Designing a nanobody against archaeal protein HRbin02_00504

Target, protein HRbin02_00504 from Archaea: MISEEVGVGLVRLARSAIMKDLGLEKELHLESSLRSPAIRRGVFVTLYQHEKKELRGCMGLPLPRSNIVDDTITAARLAAFYDPRFPPLTPSEADRVVVELTLLTEPEEIISEPRSSLPEQIRIGLDGLIIEADEGAGILLPQVPVEYGWDAEEFLMHLCLKAGLRPTDWLRRDVKIYRFNADIFAEESPRGIVKRIMLKTPRT

Starting nanobody (VHH), numbered sequentially along its chain: EVKLVESGGGLVQPGGSLRLSCAASGSTFRLYLMGWYRQTPGKQRDLVADILVGDDTYYGDSVKGRFTISRDNTKNTVYLQMNSLKPEDTAVYYCYGVQGDLQFYWGQGTQVTVSS

Predicted complex (target, then binder):
Amino acid sequence: MISEEVGVGLVRLARSAIMKDLGLEKELHLESSLRSPAIRRGVFVTLYQHEKKELRGCMGLPLPRSNIVDDTITAARLAAFYDPRFPPLTPSEADRVVVELTLLTEPEEIISEPRSSLPEQIRIGLDGLIIEADEGAGILLPQVPVEYGWDAEEFLMHLCLKAGLRPTDWLRRDVKIYRFNADIFAEESPRGIVKRIMLKTPRT
Amino acid sequence: EVKLVESGGGLVQPGGSLRLSCAASGSTFRLYLMGWYRQTPGKQRDLVADILVGDDTYYGDSVKGRFTISRDNTKNTVYLQMNSLKPEDTAVYYCYGVQGDLQFYWGQGTQVTVSS
Repeated sequence: MISEEVGVGLVRLARSAIMKDLGLEKELHLESSLRSPAIRRGVFVTLYQHEKKELRGCMGLPLPRSNIVDDTITAARLAAFYDPRFPPLTPSEADRVVVELTLLTEPEEIISEPRSSLPEQIRIGLDGLIIEADEGAGILLPQVPVEYGWDAEEFLMHLCLKAGLRPTDWLRRDVKIYRFNADIFAEESPRGIVKRIMLKTPRT
Repeated sequence: EVKLVESGGGLVQPGGSLRLSCAASGSTFRLYLMGWYRQTPGKQRDLVADILVGDDTYYGDSVKGRFTISRDNTKNTVYLQMNSLKPEDTAVYYCYGVQGDLQFYWGQGTQVTVSS
């Protein structure tokens, strides 16, 4: 479990990296609590347009690469400038986006007999998913099914589509499905207060 | 669909050199991150080196200064020059690529063996 101080500091680091690369700040802001963290987590940075509440970029490192400070900077840069769904973030957008950080637990493979029972092992609002097949791979974060109101089977179907597979390919025995959990921290407004995000189940 | 094809593995003596290649085929999209992981039996895959589409590189501590990663973005090909090889570099080396929308791919692996 990631402490609030560390999570808040990493969001501010992600913001600082983006602002530096936009030419709006000269140096990275690295809080002293982060100078030697012993954290080995995958990390994703998500940018939302604040007023429209729409995705603006989401990229990251599913496995630890370097250390969490460097990996957060890398994820922030990827999300802001290298997400192929969007043009690179511009300086004028900096005050219109909020930064969200997702820190992943180590993925564990989920196995079910029969395979059609896999949805029973997926907890909407807690689990993210990874799919691996010879044809491709994909990841969906825990926020995604909550945002779209998906149940576990819908989550698996969209995970397949993310990987370039057919919606039912999660039923194939040669396809691997992994689940992970996340600690999520986000700005409440652009450059604003950073808080831990608690997801809610959309179908209660 | 994307397929990663590796080449250049083999047997080499300590202090020797090898060059690995990995070409992506079947994709119309540029892989924004390409690199190499390695695995010894019973261990997790360890990141050896990777390179972003913008030529930002990363090296694991155990290979920094000895290995050099580079890429040819027009061919979606990554190269790993491995110098001053040590017995502890013995592993299966897997090419790794990340495509937009968080799709990622592994190669089949190529064995590198460093022994006298």

All structures and effects described here are computed predictions, and none has been measured in an experiment.

Step 1. The swap L52D, in the binder's CDR2, has a negative predicted effect. In the starting design, which serves as the first parent, L52 only grazes the target's helix residues T74 and L78. With aspartate in its place, the complex can no longer be modelled with confidence. A likely reason is that a charged group loses contact with water beside L78 and receives no partner in return, so even a light contact can constrain the chemistry. The parent keeps L52.

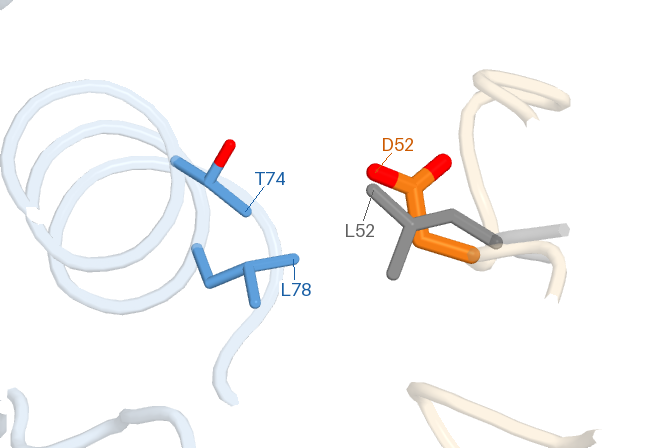
The L52D swap is shown beside target T74 and L78, with the old side chain in gray, the new one in orange and the target's residues in blue. Dashes in these pictures mark polar contacts in a single prediction; some don't hold up in repeat predictions, and the text doesn't count them.

Step 2. Y58N, also in CDR2, leaves the score about level with the parent's. The binder's tyrosine lies against target loop residues R65 and S66 and forms a hydrogen bond to the backbone of R65. Asparagine keeps that bond and the packing against R65, giving up only S66. A smaller polar side chain apparently does most of the same job here, but it offers no advantage and is not adopted.

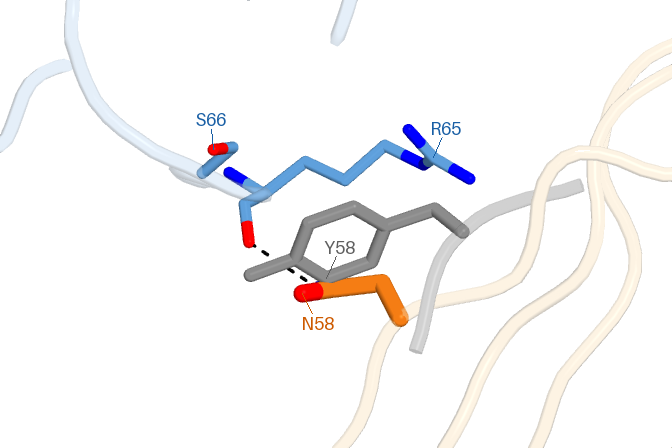
Binder swap Y58N is shown with target R65 and S66.

Step 3. Y58S shortens the same side chain further, and the predicted effect is neutral. Serine still rests against target R65 but loses both the backbone hydrogen bond and the contact with S66. Elsewhere, binder Q108 gains a hydrogen bond to the backbone of target D134, which may offset the loss. In this parent, neither the aromatic ring nor its hydrogen bond seems essential. Y58 stays.

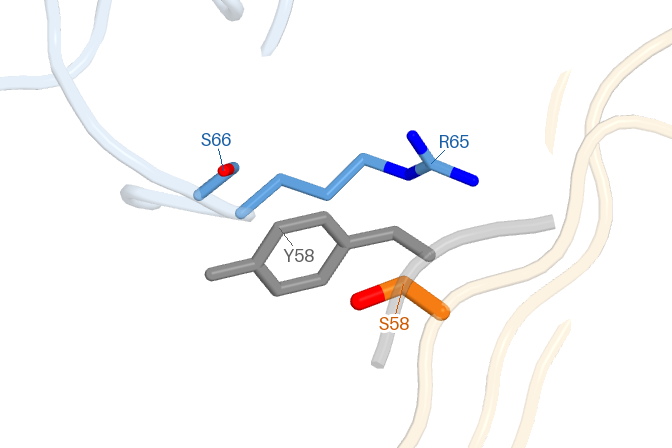
Binder swap Y58S is shown with target R65 and S66.

Step 4. With Y32V, in CDR1, the design is far superior by the score. Tyrosine packs against target M59 and L78, whereas valine only brushes those two and Y82, so the local contacts alone do not explain the gain. The wider interface changes, however. Binder D56 gains a salt bridge to target R77, binder E1 settles against target E135, and binder Y58 trades its hydrogen bond to the R65 backbone for one to target D70. Binder D50 stops packing against R65 but retains its salt bridge to it. One reading is that removing the bulky ring lets the whole nanobody sit more favorably. The V32 design becomes the parent.

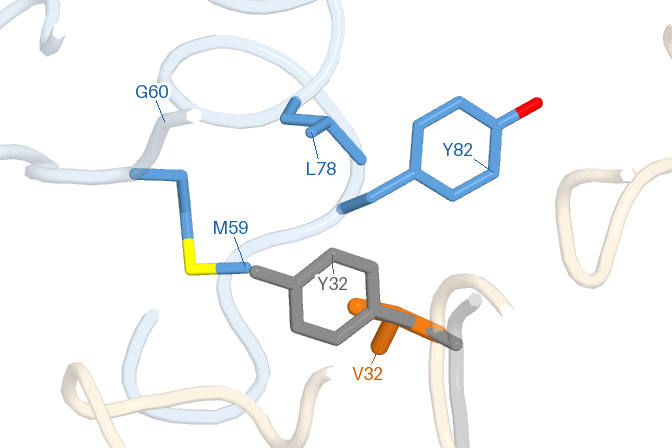
Binder swap Y32V is shown with target M59, G60, L78 and Y82.

Step 5. V98I, in CDR3, has a positive predicted effect. The binder's valine just reaches target M59, while isoleucine, one carbon larger, extends a light touch along M59, G60, L61 and P62. This stretch of strand and adjoining loop has nonpolar side chains, and the added carbon plausibly fills a little empty space beside them without introducing a polar group. I98 joins V32 in the parent.

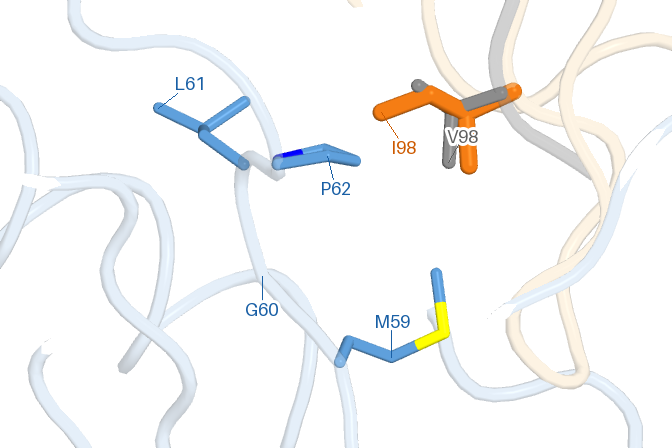
Binder swap V98I is shown with target M59, G60, L61 and P62.

Step 6. D50L, in CDR2, gives a design far inferior to the parent by the score. The binder's aspartate forms a salt bridge with target R65, and the leucine variant yields no reliable model of the complex. Leucine is similar in shape but can neither balance the arginine's charge nor accept its hydrogen bonds. Losing that pairing is the probable cause, though the added nonpolar bulk could also contribute. D50 is retained.

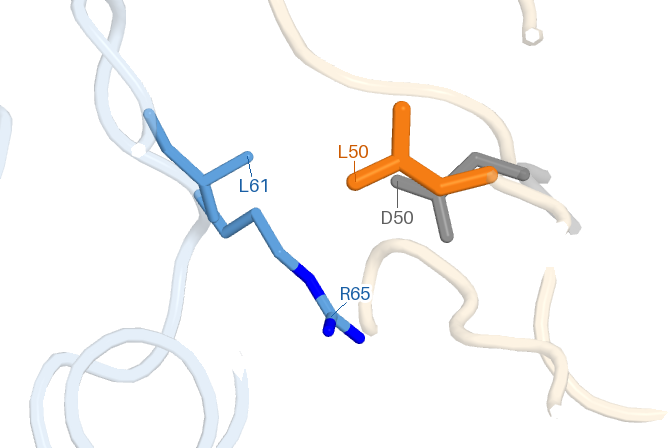
Binder swap D50L is shown with target L61 and R65.

Step 7. For L102D, in CDR3, the score is essentially unchanged. The binder's leucine packs against target F44, C58, M59 and I139, and its backbone forms a hydrogen bond with the backbone of I139. Aspartate preserves that bond and the packing on I139, loses the other three residues and comes to lie against target K162. Binder Q44 also gains a hydrogen bond to target E106. The tolerance is surprising for such a nonpolar site, and may reflect the intact backbone pairing and a nearby lysine that can accommodate the acid. The parent keeps leucine.

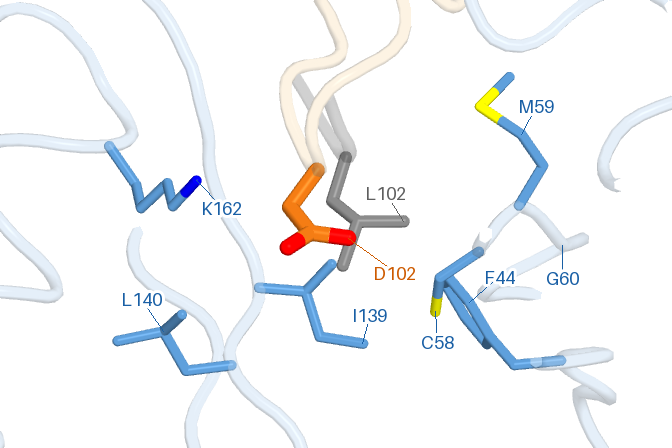
Binder swap L102D is shown with target F44, C58, M59, G60, I139, L140 and K162.

Step 8. The swap F104D, two residues along CDR3, has a strongly negative predicted effect. The binder's phenylalanine covers target P62, I130, A137, G138 and I139, and pairs through its backbone with A137. With aspartate, the placement of the nanobody becomes uncertain. This largely nonpolar patch probably needs a broad hydrophobic side chain, and a small charged one would leave it poorly covered. Although aspartate is tolerated at binder position 102, that tolerance does not extend to this close neighbor. F104 remains.

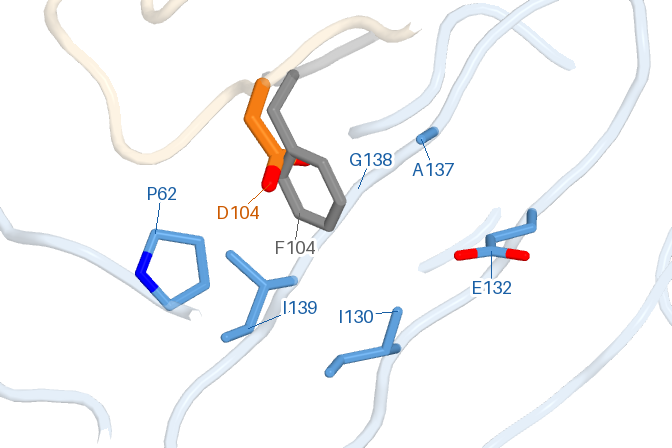
Binder swap F104D is shown with target P62, I130, E132, A137, G138 and I139.

Step 9. D50S returns to CDR2, and the result is far inferior by the score. The salt bridge to target R65 is again removed, and again no trustworthy arrangement of the two proteins emerges. Serine is small and polar, so excess bulk or greasiness cannot account for this result. What serine and leucine share is the lack of a negative charge, which points to the pairing with R65 as the feature that matters. The parent keeps D50.

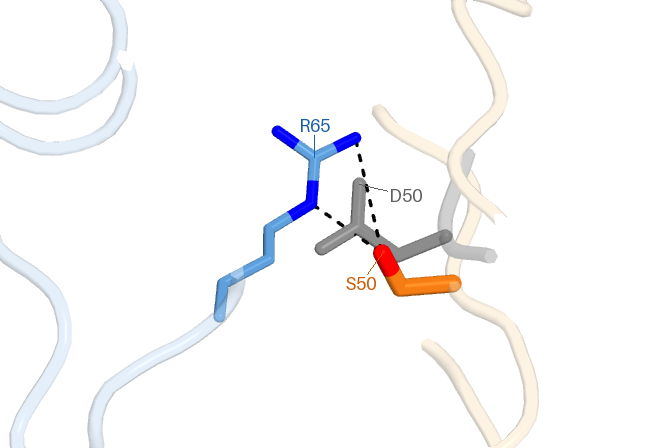
Binder swap D50S is shown with target R65.

Step 10. Q103R, in CDR3, proves superior to the parent by the score. The binder's glutamine packs against target K162 and forms a hydrogen bond to its backbone. Arginine keeps the hydrogen bond but not the packing, while the neighboring binder residue L102 gains contact with K162. These contacts change too little to explain the result by themselves. K162 lies near the C-terminal end of a helix, where exposed carbonyl oxygens tend to favor positive groups, so arginine may suit the local electrostatics better. R103 is carried forward with V32 and I98.

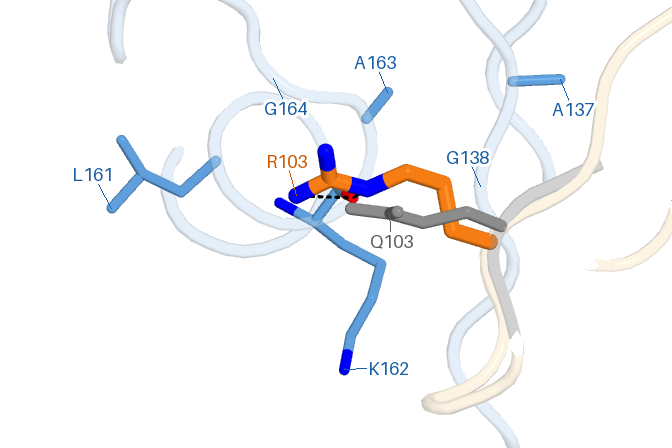
Binder swap Q103R is shown with target A137, G138, L161, K162, A163 and G164.

Step 11. D101G, in CDR3, makes no appreciable difference to the score. The binder's aspartate packs against target R85 and forms salt bridges to both R85 and K162, while its backbone forms a hydrogen bond to K162. Glycine retains only that backbone bond. The salt bridges may contribute little overall, perhaps because water competes well for these charges. Comparison with binder D50 shows that the presence of a salt bridge in a model says little about how much depends on it. D101 stays in the parent.

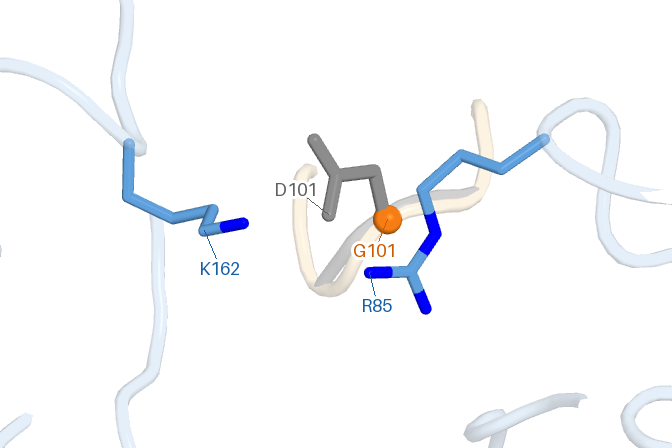
Binder swap D101G is shown with target R85 and K162.

Step 12. R103E reverses the charge at this CDR3 position, and the predicted effect is negative. The arginine's hydrogen bond to the backbone of target K162 disappears, and glutamate finds no lasting contact with the target. The disturbance spreads along the binder's loop: F104 loses its backbone bond to target A137, and Y105 no longer lies against target G136. Arginine thus fares better than glutamine, and glutamate worse than arginine, consistent with a helix end that prefers a positive hydrogen bond donor. R103 is kept.

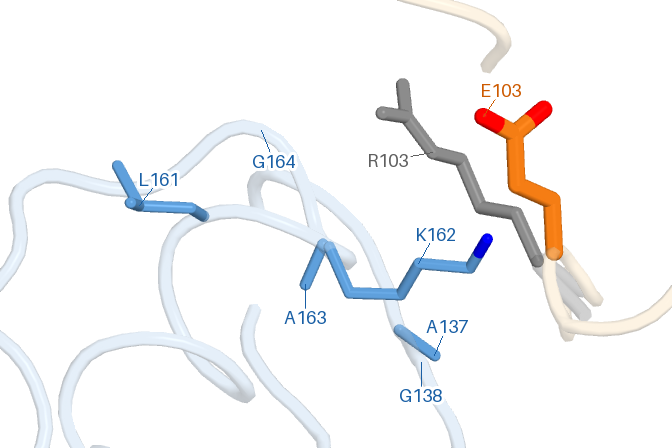
Binder swap R103E is shown with target A137, G138, L161, K162, A163 and G164.

Step 13. Y58D, in CDR2, is far inferior by the score. In the present parent, the binder's tyrosine packs against target R65, S66 and D70 and forms a hydrogen bond to D70. Aspartate keeps the packing on R65 and gains a salt bridge to it, along with a hydrogen bond to S66, but it also brings a negative charge close to target D70 and D71. Repulsion probably outweighs the new bonds. That would fit the tolerance of uncharged asparagine and serine, although those swaps were made before Y58 had its bond to D70, and losing this bond may also matter. The tyrosine remains.

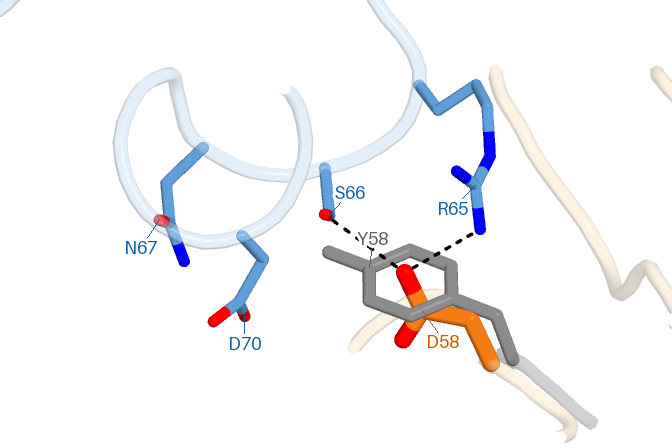
Binder swap Y58D is shown with target R65, S66, N67 and D70.

Step 14. Y105A, in CDR3, has a roughly neutral predicted effect. The binder's tyrosine lies against target G136, whereas alanine has no persistent contact with the target. Binder R103 meanwhile gains packing against target K162. The ring's contact with a glycine appears to be dispensable, or at least easily compensated. With nothing gained, the parent retains Y105.

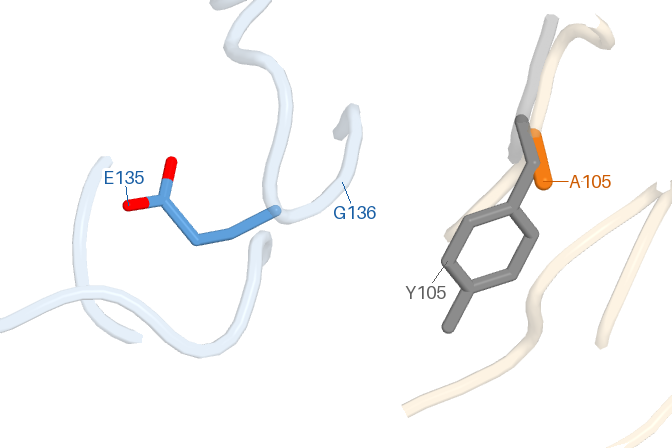
Binder swap Y105A is shown with target E135 and G136.

Step 15. The predicted effect of D56Y, in CDR2, is strongly negative. The binder's aspartate forms a salt bridge with target R77, and tyrosine replaces this with packing against the same arginine. Nearby, binder V32 and L52 pack more closely on target L78 and T74 respectively, and binder Y58 exchanges its packing on target S66 for a hydrogen bond. These additions evidently do not make up for the change. The charge pairing with R77 seems to be the more valuable interaction, which agrees with its appearance alongside the large gain in step 4. D56 is retained.

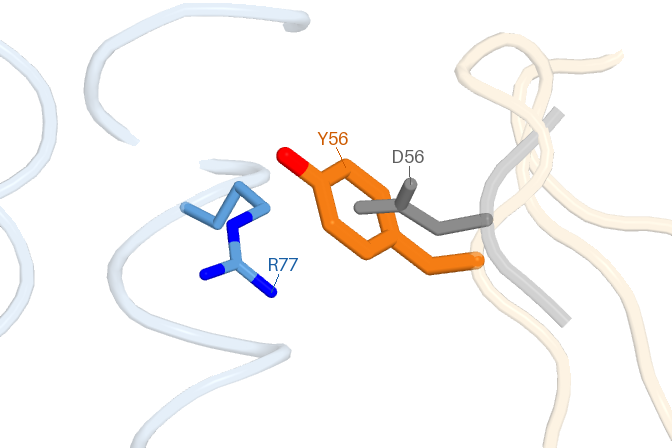
Binder swap D56Y is shown with target R77.

Step 16. F104I, in CDR3, gives a design far inferior by the score. In this parent, the binder's phenylalanine packs against target P62, A137, G138 and I139 and keeps its backbone bond to A137. The isoleucine variant, like the aspartate one, cannot be positioned on the target with confidence. Hydrophobic character alone therefore appears insufficient. The patch probably requires the reach and flat face of the ring, which neither replacement supplies. F104 stays.

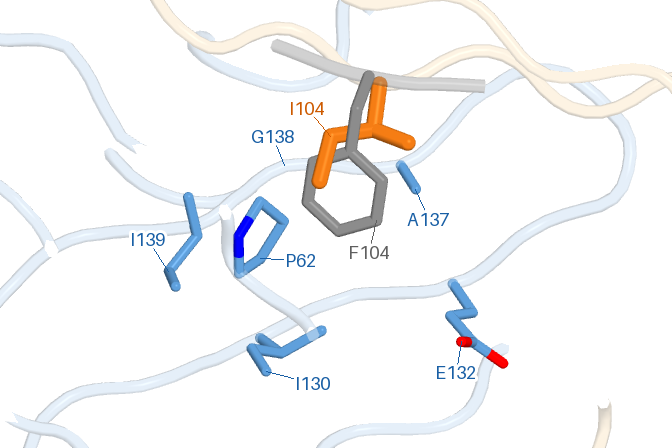
Binder swap F104I is shown with target P62, I130, E132, A137, G138 and I139.

The best design overall is the parent established in step 10, carrying Y32V, V98I and Q103R. It is far superior to the starting nanobody by the score, and its interface is predicted with confidence.

Final nanobody: EVKLVESGGGLVQPGGSLRLSCAASGSTFRLVLMGWYRQTPGKQRDLVADILVGDDTYYGDSVKGRFTISRDNTKNTVYLQMNSLKPEDTAVYYCYGIQGDLRFYWGQGTQVTVSS

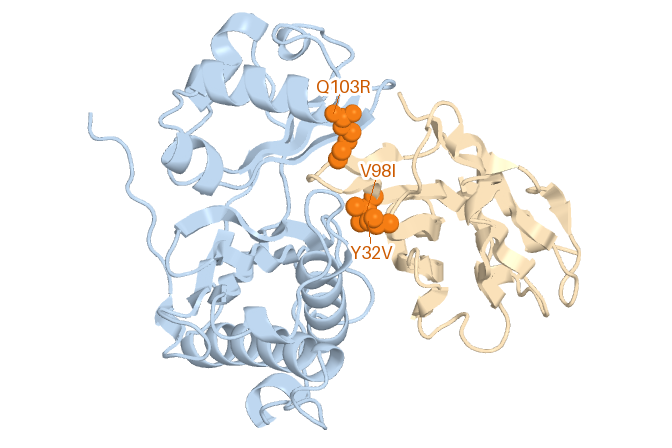
The whole final complex is shown with the target in pale blue, the binder in pale orange and the side chains that differ from the start as orange spheres.

The predictions favor a binder with acidic side chains at positions 50 and 56, facing target R65 and R77, and a phenylalanine at 104 covering the patch around target P62 and A137 to I139. These three positions appear to carry the interface, together with the backbone pairing of binder residues 102 and 104 with the target strand. Around them, the models prefer a compact valine at binder position 32, isoleucine at 98 beside target M59 to P62, and arginine at 103 near the helix end at target K162. Binder framework residues Y37 and W106 on target L63, and L47 on target R65, add further contacts, as does binder V53 on target Y82, but their importance is untested.

The binder's side chains at 101, 102 and 105 look more forgiving, each having tolerated one substantial swap, and position 58 accepted uncharged polar residues in the starting design. The predictions argue against removing the acids at binder positions 50 and 56, replacing the ring at 104 with a smaller side chain, or keeping a bulky tyrosine at 32. They also disfavor negative charge at 52 beside target L78, at 58 near target D70 and D71, and at 103 against the backbone of target K162.